# Side-chain requirements of a minibinder for the PX domain of neutrophil cytosol factor 1

A protein that binds across a β-sheet must accommodate several kinds of chemistry at once. On the PX domain of human neutrophil cytosol factor 1, the site considered here sets nonpolar side chains among charged ones, with exposed backbone groups and a helix alongside. Covering the nonpolar surface displaces water from its polar neighbours, and a binder must balance the gain against that cost.

The target sequence is: TFIRHIALLGFEKRFVPSQHYVYMFLVKWQDLSEKVVYRRFTEIYEFHKTLKEMFPIEAGAINPENRIIPHLPAPKWFDGQRAAENRQGTLTEYCSTLMSLPTKISRCPHLLDFFKVRPDDL

The starting minibinder, of 82 residues, is: SSAYDIESISRAMIQVMRRRARTTRDYEERIKEFLRSQAKQMRPVDVEEFFRRLRENLGIELDYDPKTNRVIVIKRGRGASQ

In silico complex, binder last:
């Protein structure tokens, strides 16, 4: 199984358990099924950090010239609607770049698991 | 950066709006957010097809000004479409 494409549809405000924002992703899978999933930016950032740990060469940890994993700015502790709006372009480019990476990264289990439908997405 | 087609995107957005949007302002905000996230990757004809599908499937009138990025949504009046 692998992901064919990820498109950012936007974001929305959630109130439970507390006020926060989630981003809406349309994910097209190998079998052509399409799912909408919702992720907080903090989750996306944690996913990003783990991805860099798994592929240190491609993250530029050994030699910055070898970096191919896209950059993702860290979350700030006062993230509101303006931060969510500002991140849309960044996240669109981030996901597009992820899908263009060598398949050892773009199809790795960690990436696939992150984009699978969760109960809260339903 | 791929072969994403407007049919798939439109279908997903219509589903999201039917489940989550309550007012014309909600429709306006969600359309505006989608355009901010995807407009760079879409051809103008794809954006027009997106709007056509939204109008038809949600029963709305929709006006978009790309110079100001303003979206105005009006629910169709009952009886006025007859």
């Amino acid at each position: 199984t692998f992901i064919r494409h990820i498109a950012l549809l936007g974001f929305e405000k959630r109130f439970v358990p507390s006020q926060h924002y989630v981003y809406m992703f349309l994910v097209k899978w190998q079998d052509l099924s399409e799912k909408v999933v919702y992720r907080r930016f903090t989750e996306i950032y944690e996913f990003h950090k783990t991805l860099k740990e798994m592929f240190p060469i491609e993250a530029g940890a050994i030699n910055p010239e070898n970096r191919i994993i896209p950059h993702l700015p860290a979350p700030k502790w006062f993230d509101g609607q303006r931060a969510a709006e500002n991140r849309q372009g960044t996240l669109t480019e981030y996901c597009s770049t992820l899908m263009s990476l060598p398949t050892k990264i773009s199809r790795c289990p960690h990436l696939l698991d992150f984009f699978k439908v969760r109960p809260d997405d339903l | 950066s791929s072969a994403y087609d407007i049919e798939s995107i439109s279908r997903a957005m219509i589903q999201v709006m039917r489940r989550r949007a309550r007012t014309t302002r909600d429709y306006e905000e969600r359309i505006k957010e989608f355009l901010r996230s995807q407009a760079k990757q879409m051809r103008p004809v794809d954006v027009e097809e997106f709007f056509r599908r939204l109008r038809e499937n949600l029963g709305i009138e929709l006006d978009y000004d790309p110079k100001t990025n303003r979206v105005i949504v009006i629910k169709r009046g009952r009886g006025a479409s007859q």

All structures and binding outcomes described here are computational predictions, with no experimental measurement behind them. Each variant carries one substitution in the binder and is compared with the parent, the best design up to that point.

Two binder helices form the starting interface. Helix 1 lies against target Leu9 and Leu26 and forms salt bridges with target Glu12 and Glu34. Helix 2 spans the target strand containing Leu8 to Glu12 and the target helix bearing Glu85, Gln88 and Thr92.

## The amino terminus and the contacts with the sheet

Ser1Gly ranks about level with the parent. In the binder's terminal loop, serine only brushes target His5 and Ser96, and glycine is similarly peripheral to target Arg4 and His5. Contacts rearrange elsewhere to no net effect, and serine is retained.

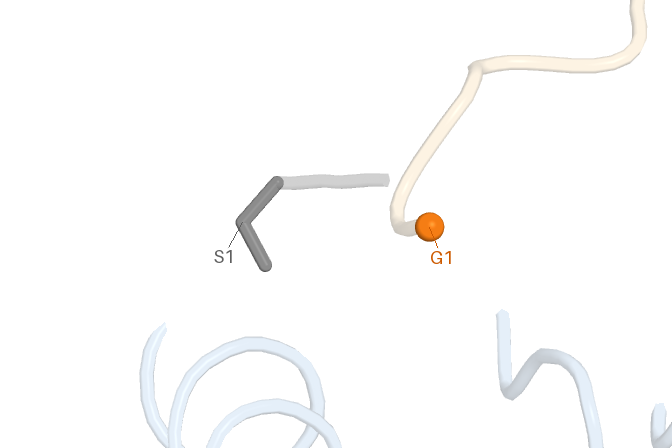
Ser1Gly, with the old binder overlaid on the new pose, the old residue gray and the new orange; target residues, otherwise blue, are too distant to be drawn. Dashes in these pictures mark polar contacts in a single prediction; the text follows the consensus of the predictions, so the two can differ.

Arg20Gln also leaves the ranking essentially unchanged, and is not adopted. The helix 1 arginine forms a salt bridge with target Glu12 but lies near the positive charge of target Arg14. A neutral residue may give up attraction and repulsion together, although the variant's placement is too uncertain to confirm this.

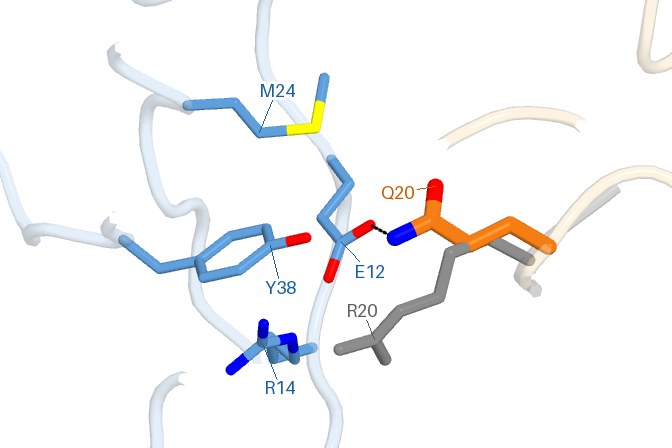
Arg20Gln, shown with target Glu12, Arg14, Met24 and Tyr38.

With Arg30Asn, the modelled interface deteriorates. Arginine reaches from helix 2 to pair with target Glu12, whereas the asparagine variant cannot be positioned reliably. A short, polar amide plausibly replaces neither the charge nor the long hydrocarbon stem of arginine, and this comparison does not separate the two losses.

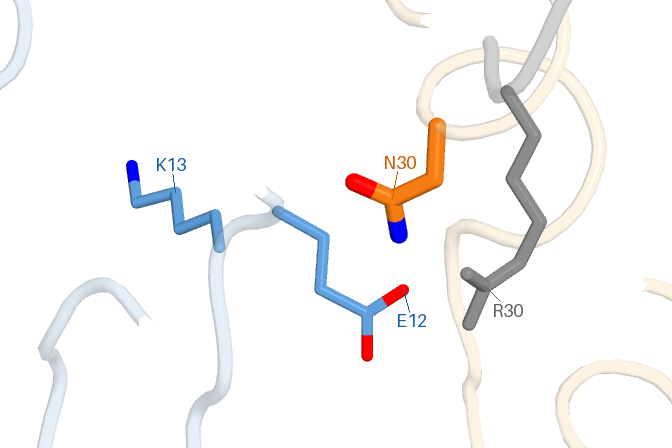
Arg30Asn near target Glu12 and Lys13, with the old binder overlaid on the new pose.

Val16Arg ranks lower than the parent. Valine, on helix 1, makes light contact with target Met24, Val36 and Tyr38. The variant has no dependable geometry, but a long, charged side chain is probably ill suited to this largely nonpolar patch.

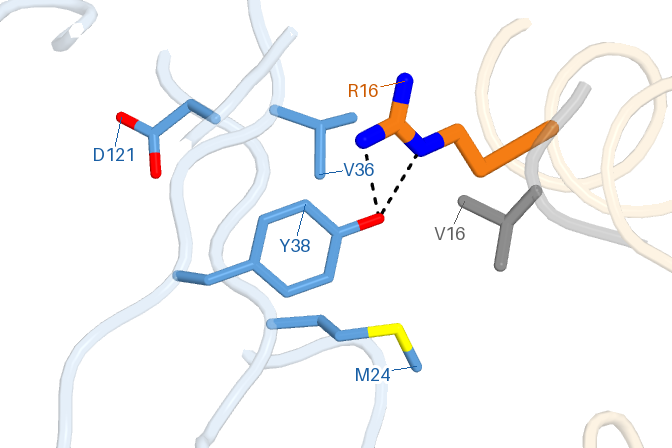
Val16Arg among target Met24, Val36, Tyr38 and Asp121.

Gln38Asn makes no appreciable difference to the ranking. Either amide on helix 2 forms a hydrogen bond to the backbone of target Leu8. Binder Ser37 loses its contacts with that leucine, while binder Ala3 gains a backbone hydrogen bond to target His5, among other adjustments that may offset one another. Glutamine stays.

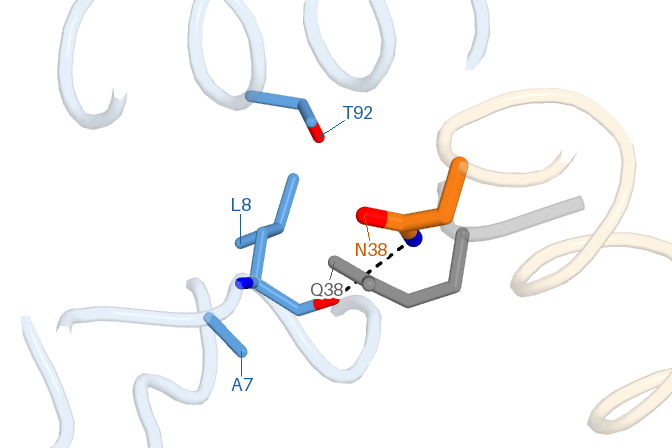
Gln38Asn beside target Ala7, Leu8 and Thr92.

The modelled interface deteriorates with Met13Leu. The helix 1 methionine rests against target Leu9, and the arrangement with leucine is unresolved. Since both residues are hydrophobic, the likely difference is shape: leucine is shorter, branched and less adaptable.

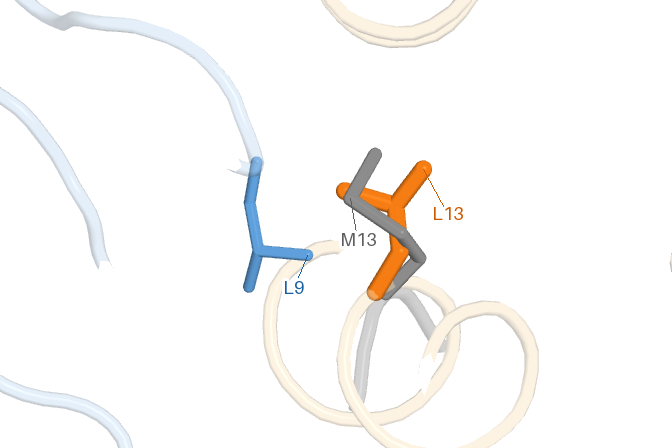
Met13Leu, shown with target Leu9.

Arg11His likewise ranks lower. Arginine on helix 1 forms a salt bridge with target Glu34, and no trustworthy placement emerges for the variant. Histidine, shorter and mostly uncharged at neutral pH, would be expected to sustain that pairing poorly. The starting design remains the parent.

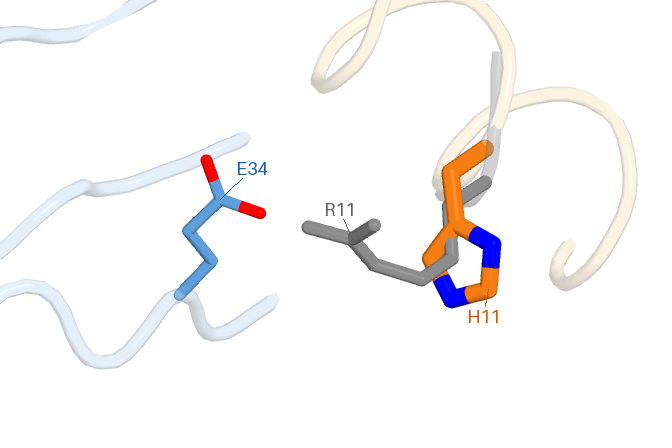
Arg11His, shown with target Glu34.

## The middle of helix 2 and the adjoining face of helix 1

Glu33Asn ranks far higher and becomes the new parent. The helix 2 glutamate lies against target Phe11 and forms a hydrogen bond with target Gln88, but it also holds a negative charge near target Glu85. Asparagine makes no persistent contact with the target in this variant, which suggests that the benefit comes from relieving repulsion. Nearby, binder Ile9 takes over contact with target Leu9 from binder Met13, and binder Ser37 moves its hydrogen bond from the backbone of target Leu8 to that of Leu9. A well-connected residue can apparently cost more than it contributes.

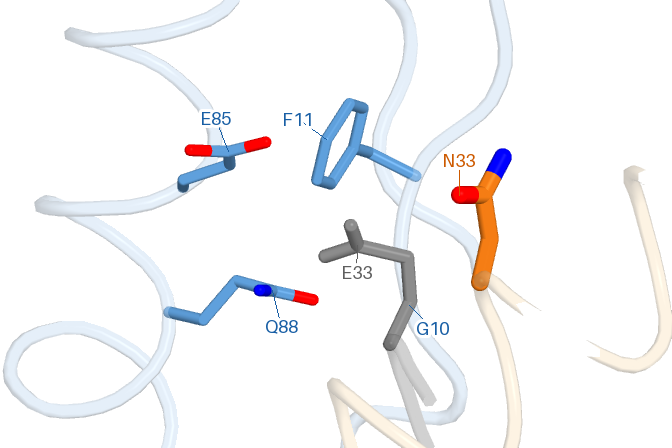
Glu33Asn with target Gly10, Phe11, Glu85 and Gln88.

On this parent, Phe34Met causes the modelled interface to deteriorate sharply. The helix 2 phenylalanine only grazes target Leu9 here, and the variant cannot be placed with confidence, so the contacts do not explain the size of the loss. The rigid ring may help to support the binder's own helices.

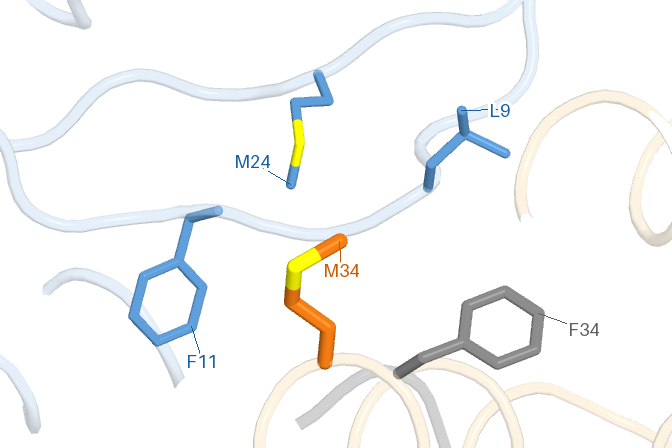
Phe34Met near target Leu9, Phe11 and Met24.

Met13Leu, now made alongside binder Asn33, ranks far lower. Methionine lies against target Met24, whereas leucine contacts target Leu9 and the binder shifts. Despite new hydrogen bonds near the amino terminus, binder Ile9 leaves target Leu9, binder Val16 leaves target Val36, and binder Ser37 loses its bond to the strand. As before, the reach and flexibility of methionine seem to matter beyond its hydrophobicity.

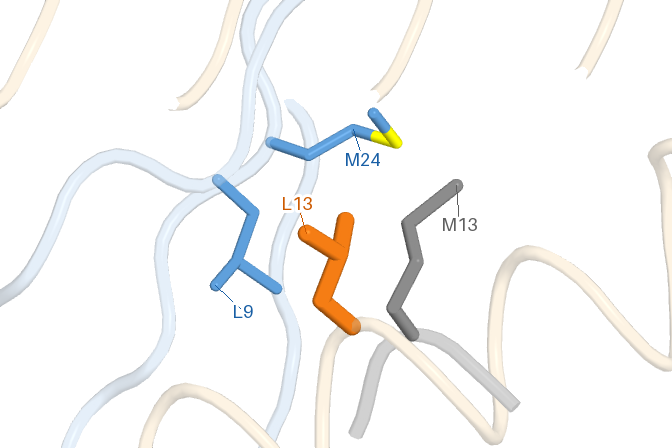
Met13Leu with target Leu9 and Met24.

With Ser37Ala, the modelled interface improves, and the substitution is carried forward. Serine on helix 2 forms a hydrogen bond to the backbone of target Leu9. Alanine instead nestles against target Leu8 and Gln88, while its own backbone bonds to target Thr92. A methyl group may fit this junction of strand and helix without the cost of stripping water from a hydroxyl. Binder Met13 also replaces binder Ile9 against target Leu9, and binder Arg30 and Lys40 settle against target Glu12 and Glu93, respectively.

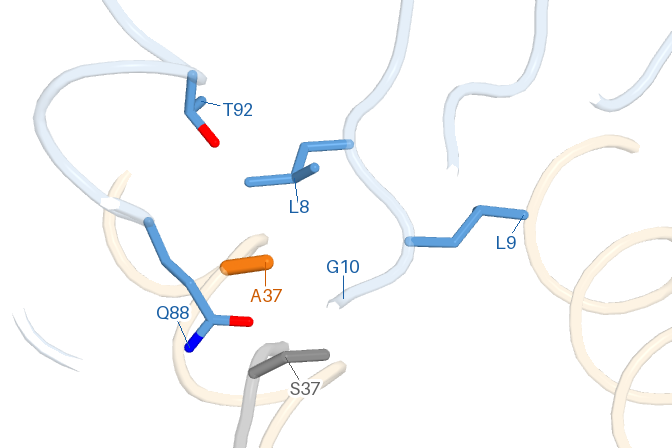
Ser37Ala among target Leu8, Leu9, Gly10, Gln88 and Thr92.

## Polar contacts along the sheet

Ser8Asn ranks lower than the parent, which now carries Asn33 and Ala37. Both helix 1 side chains form a hydrogen bond with target Glu34, and asparagine adds closer contact with it. However, binder Asp5 loses its salt bridge to target Lys28, along with its unfavorable proximity to target Glu34, and binder Met13 moves from target Leu9 to Met24. The larger residue may therefore unsettle its surroundings.

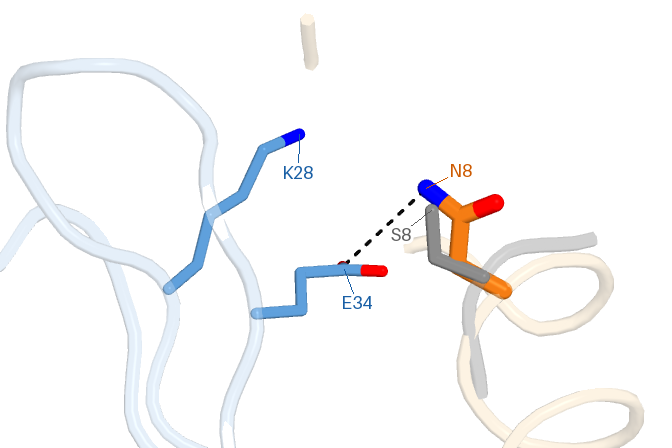
Ser8Asn beside target Lys28 and Glu34.

When Gln38Asn is made on this parent, the modelled interface deteriorates. The hydrogen bond to the backbone of target Leu8 survives, but binder Ala37 loses its bond to target Thr92 and binder Lys40 its close contact with target Glu93, while helix 1 contacts rearrange. Reaching the strand with a shorter side chain probably requires an adjustment that the starting design tolerates better than this parent does.

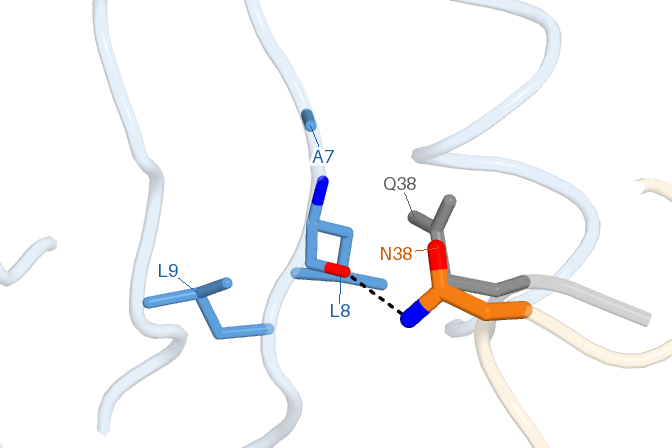
Gln38Asn beside target Ala7, Leu8 and Leu9.

Asp5Glu ranks far lower. In the binder's terminal loop, aspartate pairs with target Lys28 despite the nearby negative charge of target Glu34. Glutamate makes only glancing contact with target His5. Helix 2 gains some contacts, but binder Val16 and Arg30 no longer fit closely against target Val36 and Glu12, respectively. With charge conserved, the result suggests that the salt bridge depends on side-chain length.

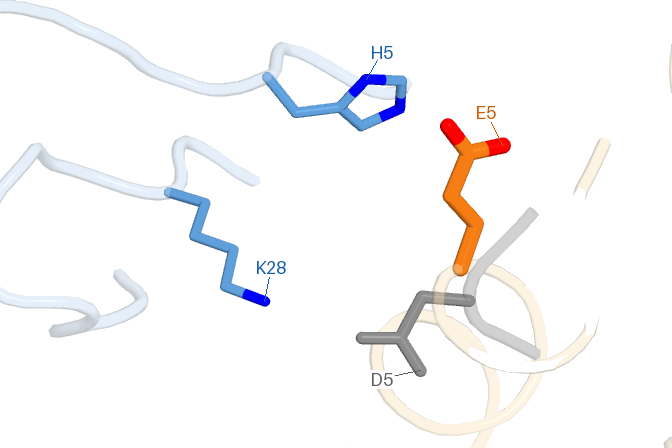
Asp5Glu, shown with target His5 and Lys28.

## The arginines of helix 2 and the terminal loop

Arg30Leu ranks higher and joins the parent. Arginine lies along target Glu12 and forms a salt bridge with it, whereas leucine meets target Met24. Binder Asn33 gains a hydrogen bond to the backbone of target Phe11, although binder Ile9, Met13 and Lys40 give up some close contacts. The salt bridge is thus dispensable. Taken with Arg30Asn, this suggests that the position benefits from nonpolar bulk, which leucine and the stem of arginine supply and asparagine lacks.

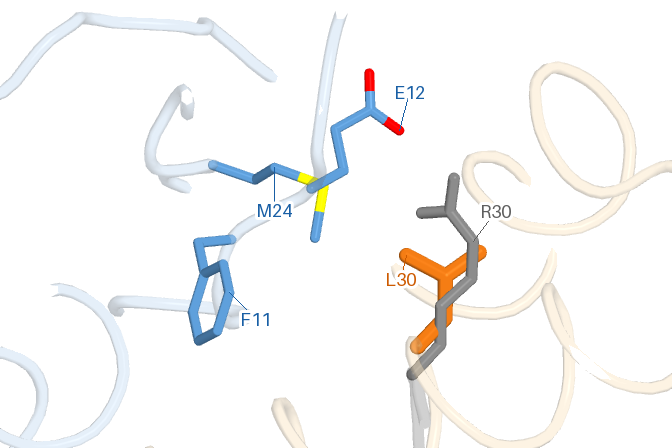
Arg30Leu with target Phe11, Glu12 and Met24.

The modelled interface deteriorates greatly with Arg36Glu. Arginine on helix 2 forms a salt bridge with target Glu85, and the variant's position is uncertain. Reversing the charge presumably turns attraction into repulsion, consistent with the benefit of removing binder Glu33 from the same neighbourhood.

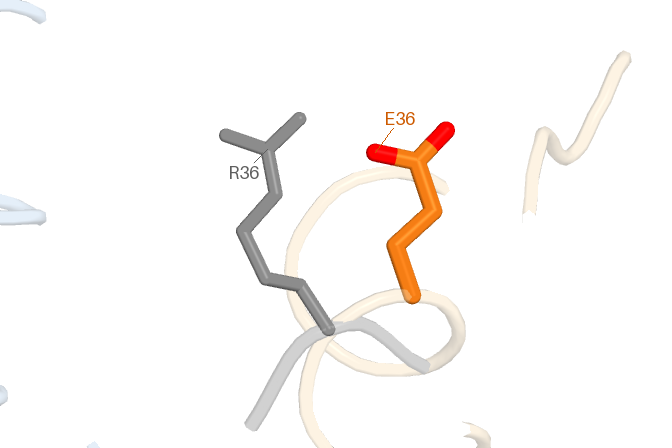
Arg36Glu, with the old binder overlaid on the new pose and no target residue near enough to be drawn.

Ser1Gly, repeated on the current parent, leaves the ranking about where it stands. Neither terminal residue keeps a lasting contact with the target. Binder Ile9 gains contact with target Ala7, and binder Arg19 bonds to the backbone of target Asp121 and Leu122, without evident benefit. Serine is kept.

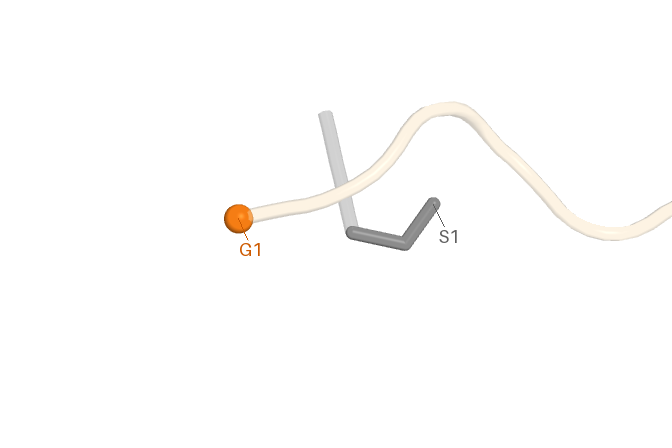
Ser1Gly in close-up, with no target residue within drawing distance.

## The interface as a whole

The best design combines Arg30Leu, Glu33Asn and Ser37Ala, all on helix 2. It ranks far higher than the starting design, and its interface is predicted with confidence.

Its sequence is: SSAYDIESISRAMIQVMRRRARTTRDYEELIKNFLRAQAKQMRPVDVEEFFRRLRENLGIELDYDPKTNRVIVIKRGRGASQ

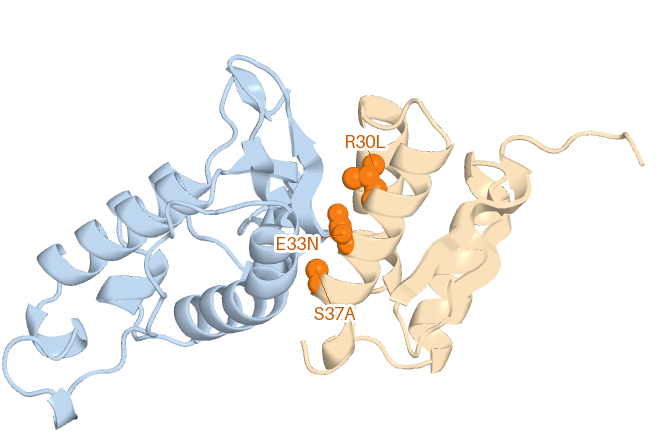
The whole final complex, with the target pale blue, the binder pale orange and the side chains that differ from the start as orange spheres.

The predictions favor a closely fitted nonpolar centre. Binder Ile9 and Phe34 cover target Leu9, binder Ala12 meets target Leu26, and binder Val16 and Leu30 converge on target Met24, with the valine also reaching target Val36. Among the residues compared, the binder does best with flexible methionine at position 13, compact valine at 16, leucine at 30, an aromatic ring at 34 and small, nonpolar alanine at 37.

Around this centre, they favor polar groups of suitable charge and length: binder Asp5 opposite target Lys28, binder Ser8 and Arg11 at target Glu34, and binder Arg36 at target Glu85. The neutral amides of binder Asn33 and Gln38 engage the target backbone at Phe11 and Leu8. Binder Lys40 pairs with target Glu93 but, like binder positions 9 and 12, is not tested by substitution. Binder positions 1 and 20 tolerate the replacements examined.

For predicted binding, the features to avoid in the binder are acidic residues at 33 or 36, a bulky charged residue at 16 and a short polar one at 30. Seemingly conservative exchanges at 5, 8, 11, 13, 34 and 38 also call for caution, since the modelled site distinguishes between side chains of similar chemistry but different reach or shape.